# Mutating a minibinder against a DUF6869 protein

The target is a DUF6869 domain-containing protein from Permianibacter aggregans. Its site is mostly helical, with flanking loops, and mixes hydrophobic patches with charged side chains.

Target sequence: MNSVLNERYLHSHMTNNIDSPDFVAAYVRSLYAASVAERFDTQDSWASDAVTLIAFDDPQKLISIVLRVLDTDPPDEILPVLAAGPLEDYLCHCGIDAIENLERLVENNAQLRNLLGGVWKNSMSDLVWERVQKIWDRTGWDGN

Starting binder, 75 residues: SMTLKELKERAESFKKEIDSLYAAGQGSDTLDYLNVSVNQILEEIDNGFDDGPLLFFALSKIELGLPYHRAKQAQ

The predicted pose of the binder on its target:
Amino acid sequence: MNSVLNERYLHSHMTNNIDSPDFVAAYVRSLYAASVAERFDTQDSWASDAVTLIAFDDPQKLISIVLRVLDTDPPDEILPVLAAGPLEDYLCHCGIDAIENLERLVENNAQLRNLLGGVWKNSMSDLVWERVQKIWDRTGWDGN
Amino acid sequence: SMTLKELKERAESFKKEIDSLYAAGQGSDTLDYLNVSVNQILEEIDNGFDDGPLLFFALSKIELGLPYHRAKQAQ
Repeated sequence: MNSVLNERYLHSHMTNNIDSPDFVAAYVRSLYAASVAERFDTQDSWASDAVTLIAFDDPQKLISIVLRVLDTDPPDEILPVLAAGPLEDYLCHCGIDAIENLERLVENNAQLRNLLGGVWKNSMSDLVWERVQKIWDRTGWDGN
Repeated sequence: SMTLKELKERAESFKKEIDSLYAAGQGSDTLDYLNVSVNQILEEIDNGFDDGPLLFFALSKIELGLPYHRAKQAQ
């Protein structure tokens, strides 16, 4: 168990290149496989592992990843994990800076405003959580 | 594919590991985040949340976060 987890950790660090032209497509495929086919260990898992590790190492990068994915007009099936994954992590780890940035970004991005409807509170402060709820669009989040 | 019972058991196993790390004096900001995350997963399951793929994905974050925490502690 530990040697398999250590290998996955090391592999992600060695291949963690979110600037690669292949990254966004690999990430969307990995999220789709998990969400639709319940396949969680695929050739694209390096991309989802990289995003998970970025949440711990460099959470400020998460919002650009979320926006890059949204720009692909992704299938609706990945939106719950995109929201409760990197978007929620961004808010949890970057706090006030994240919600201030999101308040500006949603003014011209209805897609992002709706994605926010899928986040959980998790470790957000009450202040951050209150501000998220003032800007989100919950349409479509009650019947997933 | 895992059942909700299996997902809950996996979350409880992670919680036990996290509690043991705290008891051993090995707290960290990473461990604090993982602790809040696993508690939220357990609460959601207890409240009837049943999206298995989303729960598995949330648990995968904890699965990767624990060796990350351990590697940081070893430095």

All structures and outcomes here come from prediction rather than measurement, so real binding may differ. Each mutant is made from, and compared with, the reference, meaning the best design so far. Mutated residues always belong to the binder, and the partners they touch belong to the target.

## Serine in place of Phe57

What happens when serine replaces Phe57, which rests on the target's Leu31, Val81 and Gly85?

Predicted binding is reduced. Serine reaches only Val81, and is probably too small to cover this hydrophobic patch as a ring can.

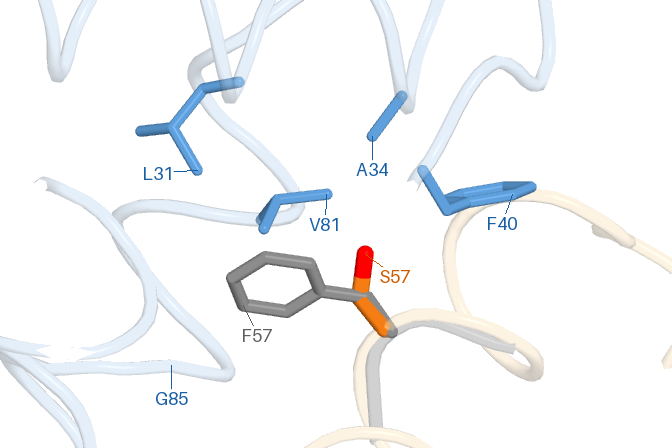
Serine (orange) in place of Phe57 (gray), with target residues including Leu31, Val81 and Gly85 in blue. Throughout, dashed lines are the polar contacts of just the one model drawn; only those that persist from model to model count as bonds in the text.

## Leucine in place of Val36

Val36, on the binder's second helix, touches the target's Asn122 and Ser123. How does leucine compare?

Computed binding stays about level, and valine remains. Leucine meets only Ser123, suggesting that this position's contact with Asn122 matters little.

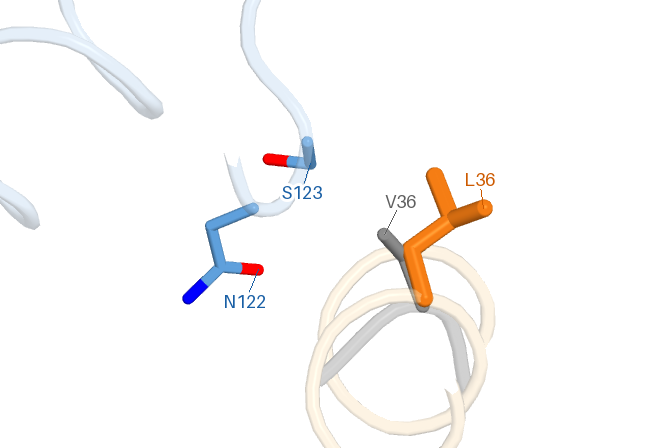
Leucine in place of Val36, with the target's Asn122 and Ser123.

## Proline in place of Ser1, phenylalanine in place of Leu54

Ser1 grazes the target's Glu38, while Leu54 sits against Pro80 and Val81. What comes of changing both?

The mutant comes out behind in the prediction. Pro1 settles against Glu38, and Phe54 keeps Pro80 but trades Val81 for Ala84 and Trp120. The binder's Gln40, Leu64 and Tyr68 each lose an interaction. The bulkier ring may shift the binder, though neither mutation is tested alone.

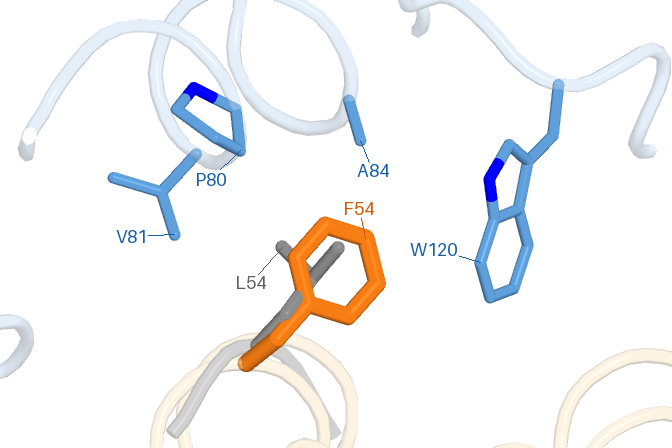
Phenylalanine in place of Leu54, with the target's Pro80, Val81, Ala84 and Trp120.

## Arginine in place of Leu54

What if arginine takes over Leu54's spot against the target's Pro80 and Val81?

Computed binding goes down. Arginine leaves both partners for Ala84, Trp120 and a hydrogen bond to the Gly118 backbone. The binder's Lys61 also gains a salt bridge to Glu88, but these additions apparently cannot replace leucine's hydrophobic fit.

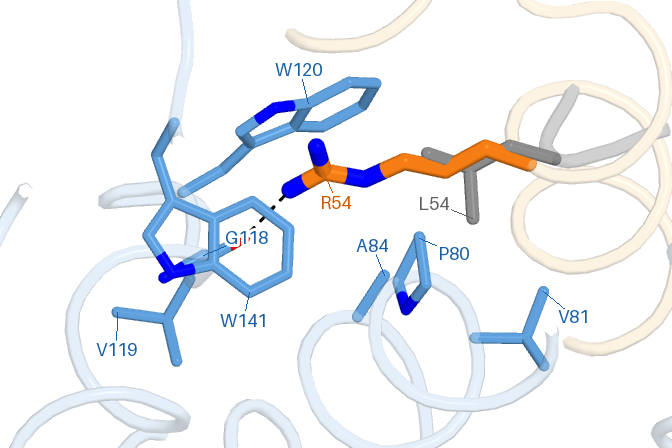
Arginine in place of Leu54, with target residues including Pro80, Val81, Gly118 and Trp120.

## Histidine in place of Phe57

How does histidine fare where Phe57 meets the target's Leu31, Val81 and Gly85?

Predicted binding is essentially unchanged, so phenylalanine stays. Like serine, histidine retains only Val81, so these contacts do not explain why the two differ. Its ring may fill space that serine leaves empty.

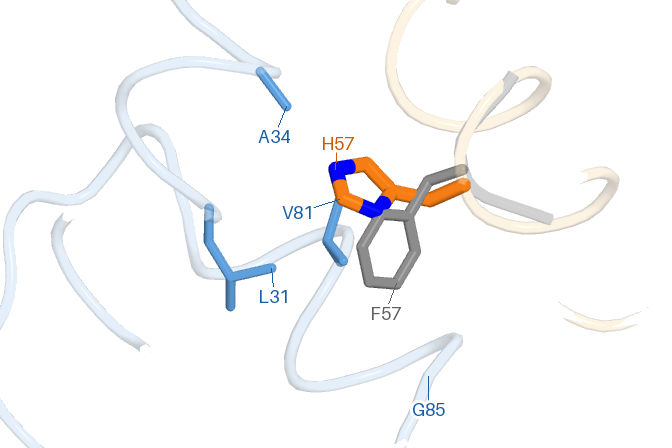
Histidine in place of Phe57, with the target's Leu31, Ala34, Val81 and Gly85.

## Isoleucine in place of Tyr33

Tyr33 lies against the target's Phe56 and His93 and hydrogen-bonds to Asp89. What does isoleucine do here?

It falls behind in the prediction. Only His93 remains a partner, and the binder's Tyr68 and Ala71 lose the target's Tyr9. Tyrosine likely suits this spot by offering both a broad ring and a hydroxyl for the acid.

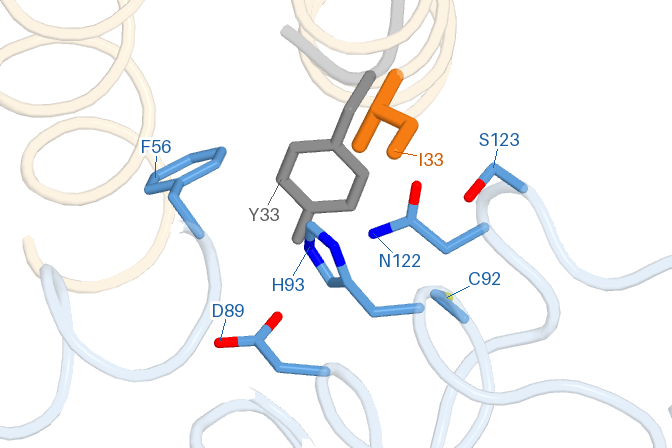
Isoleucine in place of Tyr33, with target residues including Phe56, Asp89 and His93.

## Alanine in place of Ser1, isoleucine in place of Glu63

Ser1 brushes the target's Glu38, and Glu63 leans on Leu5. How does this double mutant fare?

Predicted binding is reduced. Ala1 still only skims Glu38, while Ile63 finds no lasting partner, and the binder's Tyr68 and Ala71 leave Tyr9. Branched isoleucine may unsettle this end of the third helix, but the two mutations cannot be separated.

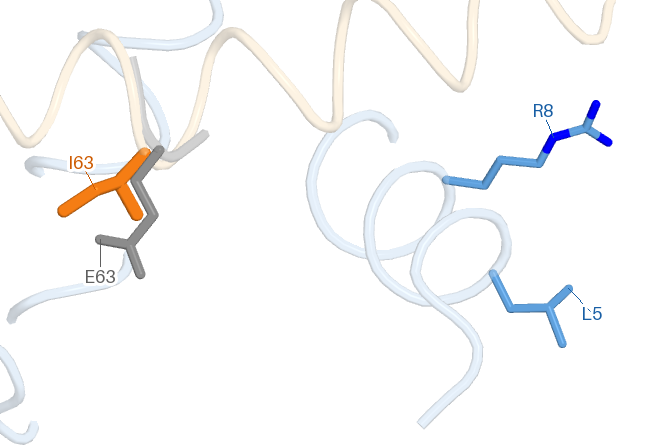
Isoleucine in place of Glu63, with the target's Leu5 and Arg8.

## Phenylalanine in place of Pro53

Pro53 touches the target's Ser35 and Glu38. What difference does an aromatic ring make?

The prediction is about even, and proline is kept. Phenylalanine reaches Leu31, Ala34, Ser35, Ile78 and Val81. Losses elsewhere, including the hydrogen bond from the binder's Tyr68 to Asp57, may cancel the extra packing.

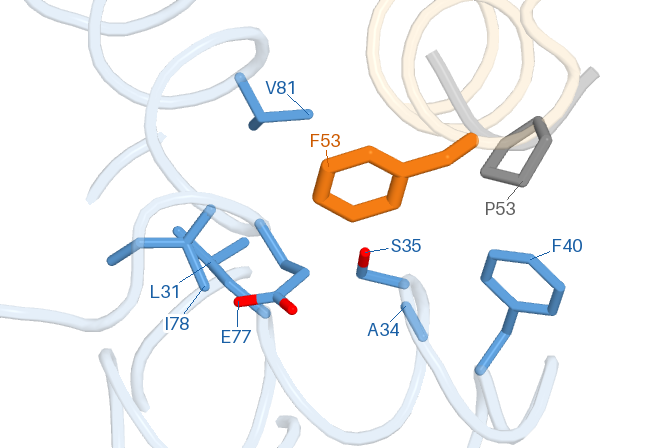
Phenylalanine in place of Pro53, with target residues including Leu31, Ala34, Ser35, Ile78 and Val81.

## Alanine in place of Leu64

Leu64 nestles among the target's Tyr9, Asp49, Thr52 and Leu53. What follows from trimming it to alanine?

Computed binding hardly moves, and the reference stands. Alanine makes only faint contact with Thr52, so leucine seems to contribute less than its many neighbors would suggest.

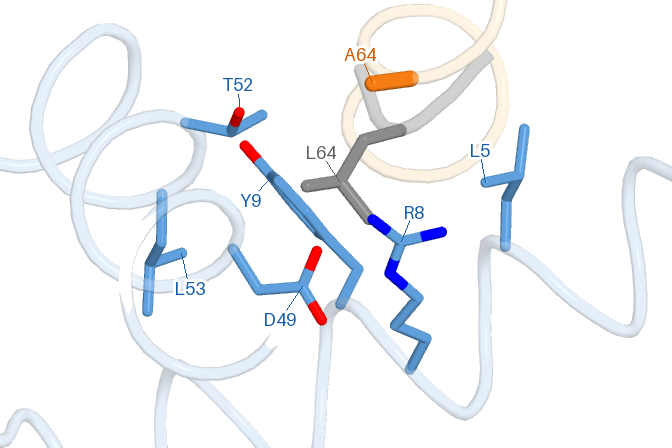
Alanine in place of Leu64, with target residues including Tyr9, Asp49, Thr52 and Leu53.

## Tyrosine in place of Leu34

How does tyrosine perform where Leu34 meets the target's Phe56?

This mutant comes out far behind in the prediction. Tyrosine still touches the target's Phe56, while contacts shift elsewhere, with the binder's Gln40, Pro53 and Leu64 each losing one. Crowding by the larger ring is plausible, but the contacts do not explain so large a drop.

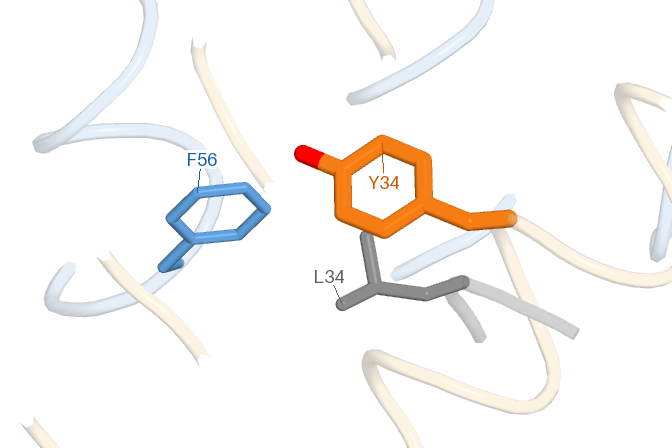
Tyrosine in place of Leu34, with the target's Phe56.

## Tyrosine in place of Phe56

The binder's own Phe56 rests on the target's Phe40. What does adding a hydroxyl do?

Predicted binding is improved, and this mutant becomes the reference. Tyrosine keeps Phe40, while the binder's Pro53 gains Ala34, its Leu64 gains Arg8, and some other contacts lapse. The hydroxyl shows no hydrogen bond to the target, so the cause is unclear.

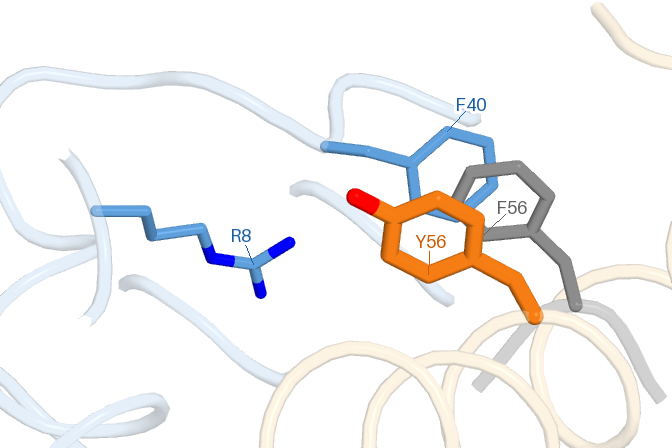
Tyrosine in place of the binder's Phe56, with the target's Arg8 and Phe40.

## Alanine in place of Tyr56, aspartate in place of Ser60

The new Tyr56 touches the target's Phe40, and Ser60 scarcely reaches Arg8 and Thr52. What happens when they become alanine and aspartate?

Computed binding goes up, and both mutations enter the reference. Ala56 touches Glu38 and Phe40. Asp60 forms a salt bridge with Arg8 and lies against Phe40, though it also approaches the like-charged Asp49. The salt bridge may outweigh that repulsion, with alanine making room, but the gain belongs to the pair.

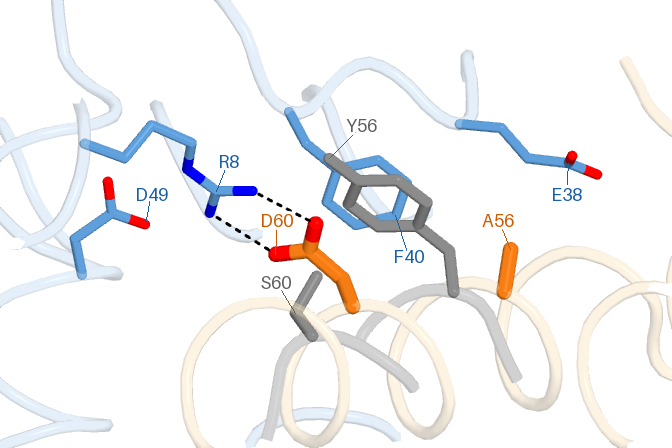
Alanine in place of Tyr56 and aspartate in place of Ser60, with the target's Arg8, Glu38, Phe40 and Asp49.

## Asparagine in place of Val36

Val36 still adjoins the target's Asn122 and Ser123. How does a polar side chain compare?

Predicted binding is much the same, and valine is retained. Asparagine, like leucine, touches only Ser123, so the position appears to tolerate either chemistry.

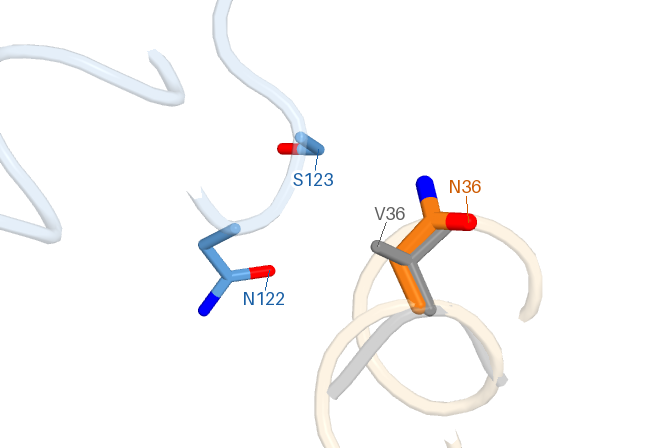
Asparagine in place of Val36, with the target's Asn122 and Ser123.

## Leucine in place of Ala56

What if Ala56, next to the target's Glu38 and Phe40, grows into leucine?

Computed binding drops, although leucine keeps both partners. Size alone is no explanation, since tyrosine does well here alongside Ser60. With Asp60 in the binder, there may be less room around Phe40.

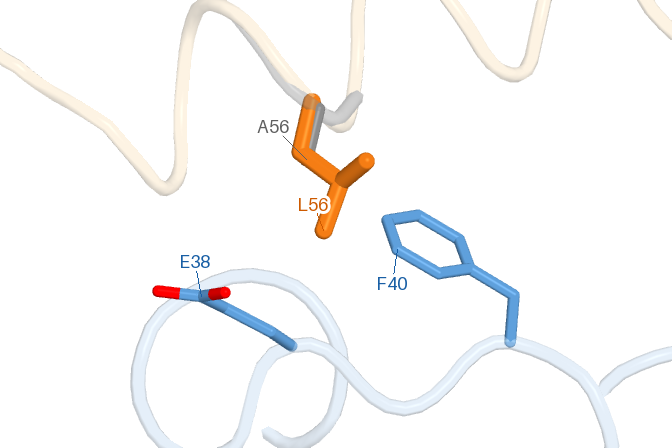
Leucine in place of Ala56, with the target's Glu38 and Phe40.

## Tryptophan in place of Ala71

Ala71, late in the third helix, touches the target's Tyr9. What does tryptophan bring?

The mutant trails the reference in the prediction. Tryptophan contacts Leu10 instead, perhaps because it is too bulky for alanine's space beside Tyr9.

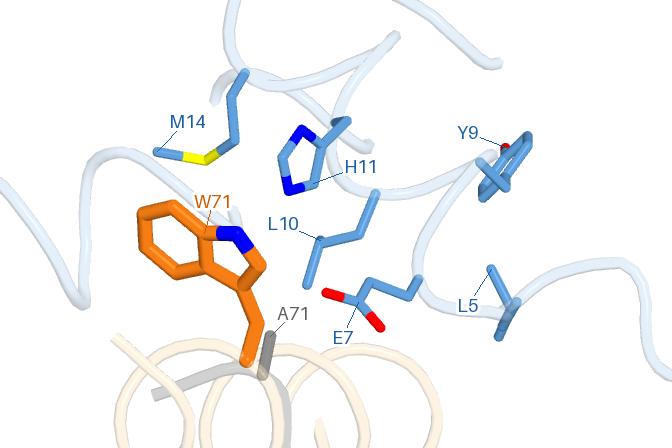
Tryptophan in place of Ala71, with target residues including Tyr9 and Leu10.

## Lysine in place of Glu44

Glu44 lies against the target's Trp120. What is the effect of reversing its charge?

Lysine comes out ahead in the prediction and is carried forward. It keeps Trp120, which the binder's Ala58 now also touches, and the binder's Tyr33 gains Asn122. A long, positive side chain may suit the electron-rich indole ring better than a carboxylate does.

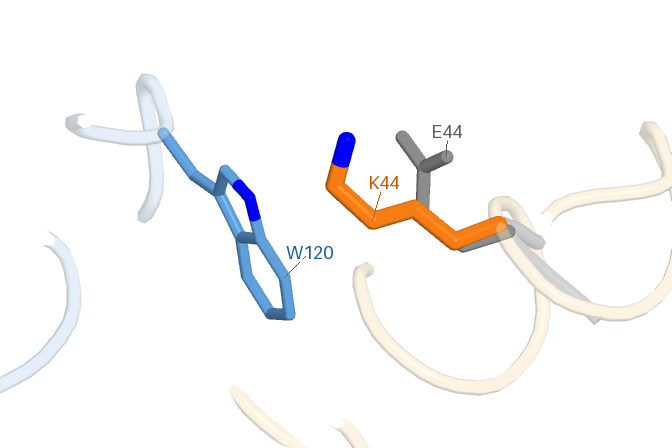
Lysine in place of Glu44, with the target's Trp120.

## What does this target want from a binder?

The best design overall has lysine in place of Glu44, alanine in place of Phe56 and aspartate in place of Ser60. It comes out far ahead of the start in the prediction, and its interface is modelled with confidence.

Final sequence: SMTLKELKERAESFKKEIDSLYAAGQGSDTLDYLNVSVNQILEKIDNGFDDGPLLAFALDKIELGLPYHRAKQAQ

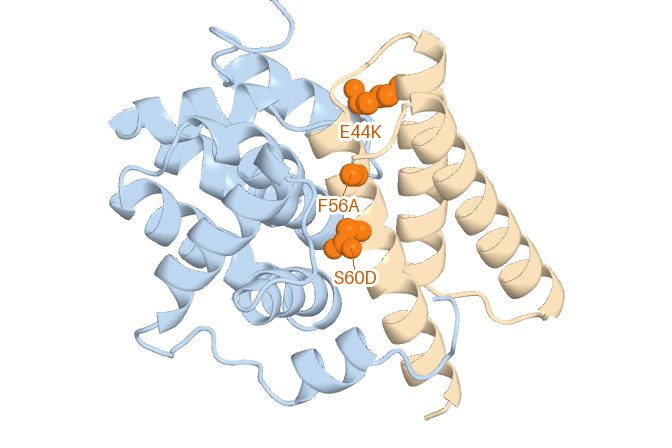
The final complex, with the target pale blue, the binder pale orange and side chains that differ from the start as orange spheres.

The binder's second and third helices carry the interface. On the second, the predictions favor tyrosine at 33 against the target's Phe56, Asp89 and His93, leucine at 34, and lysine at 44 beside the target's Trp120. On the third, they favor leucine at 54 and a ring at 57 over the hydrophobic patch around the target's Val81, together with alanine at 56 and aspartate at 60 near its Phe40 and Arg8. Binder positions 36, 53 and 64 tolerate the replacements tried.

The predictions weigh most heavily against tyrosine at 34. They also disfavor isoleucine at 33, arginine at 54, serine at 57, tryptophan at 71, and leucine at 56 when the binder has Asp60. Phenylalanine at 54 and isoleucine at 63 are doubtful choices, though each is seen only alongside a second mutation.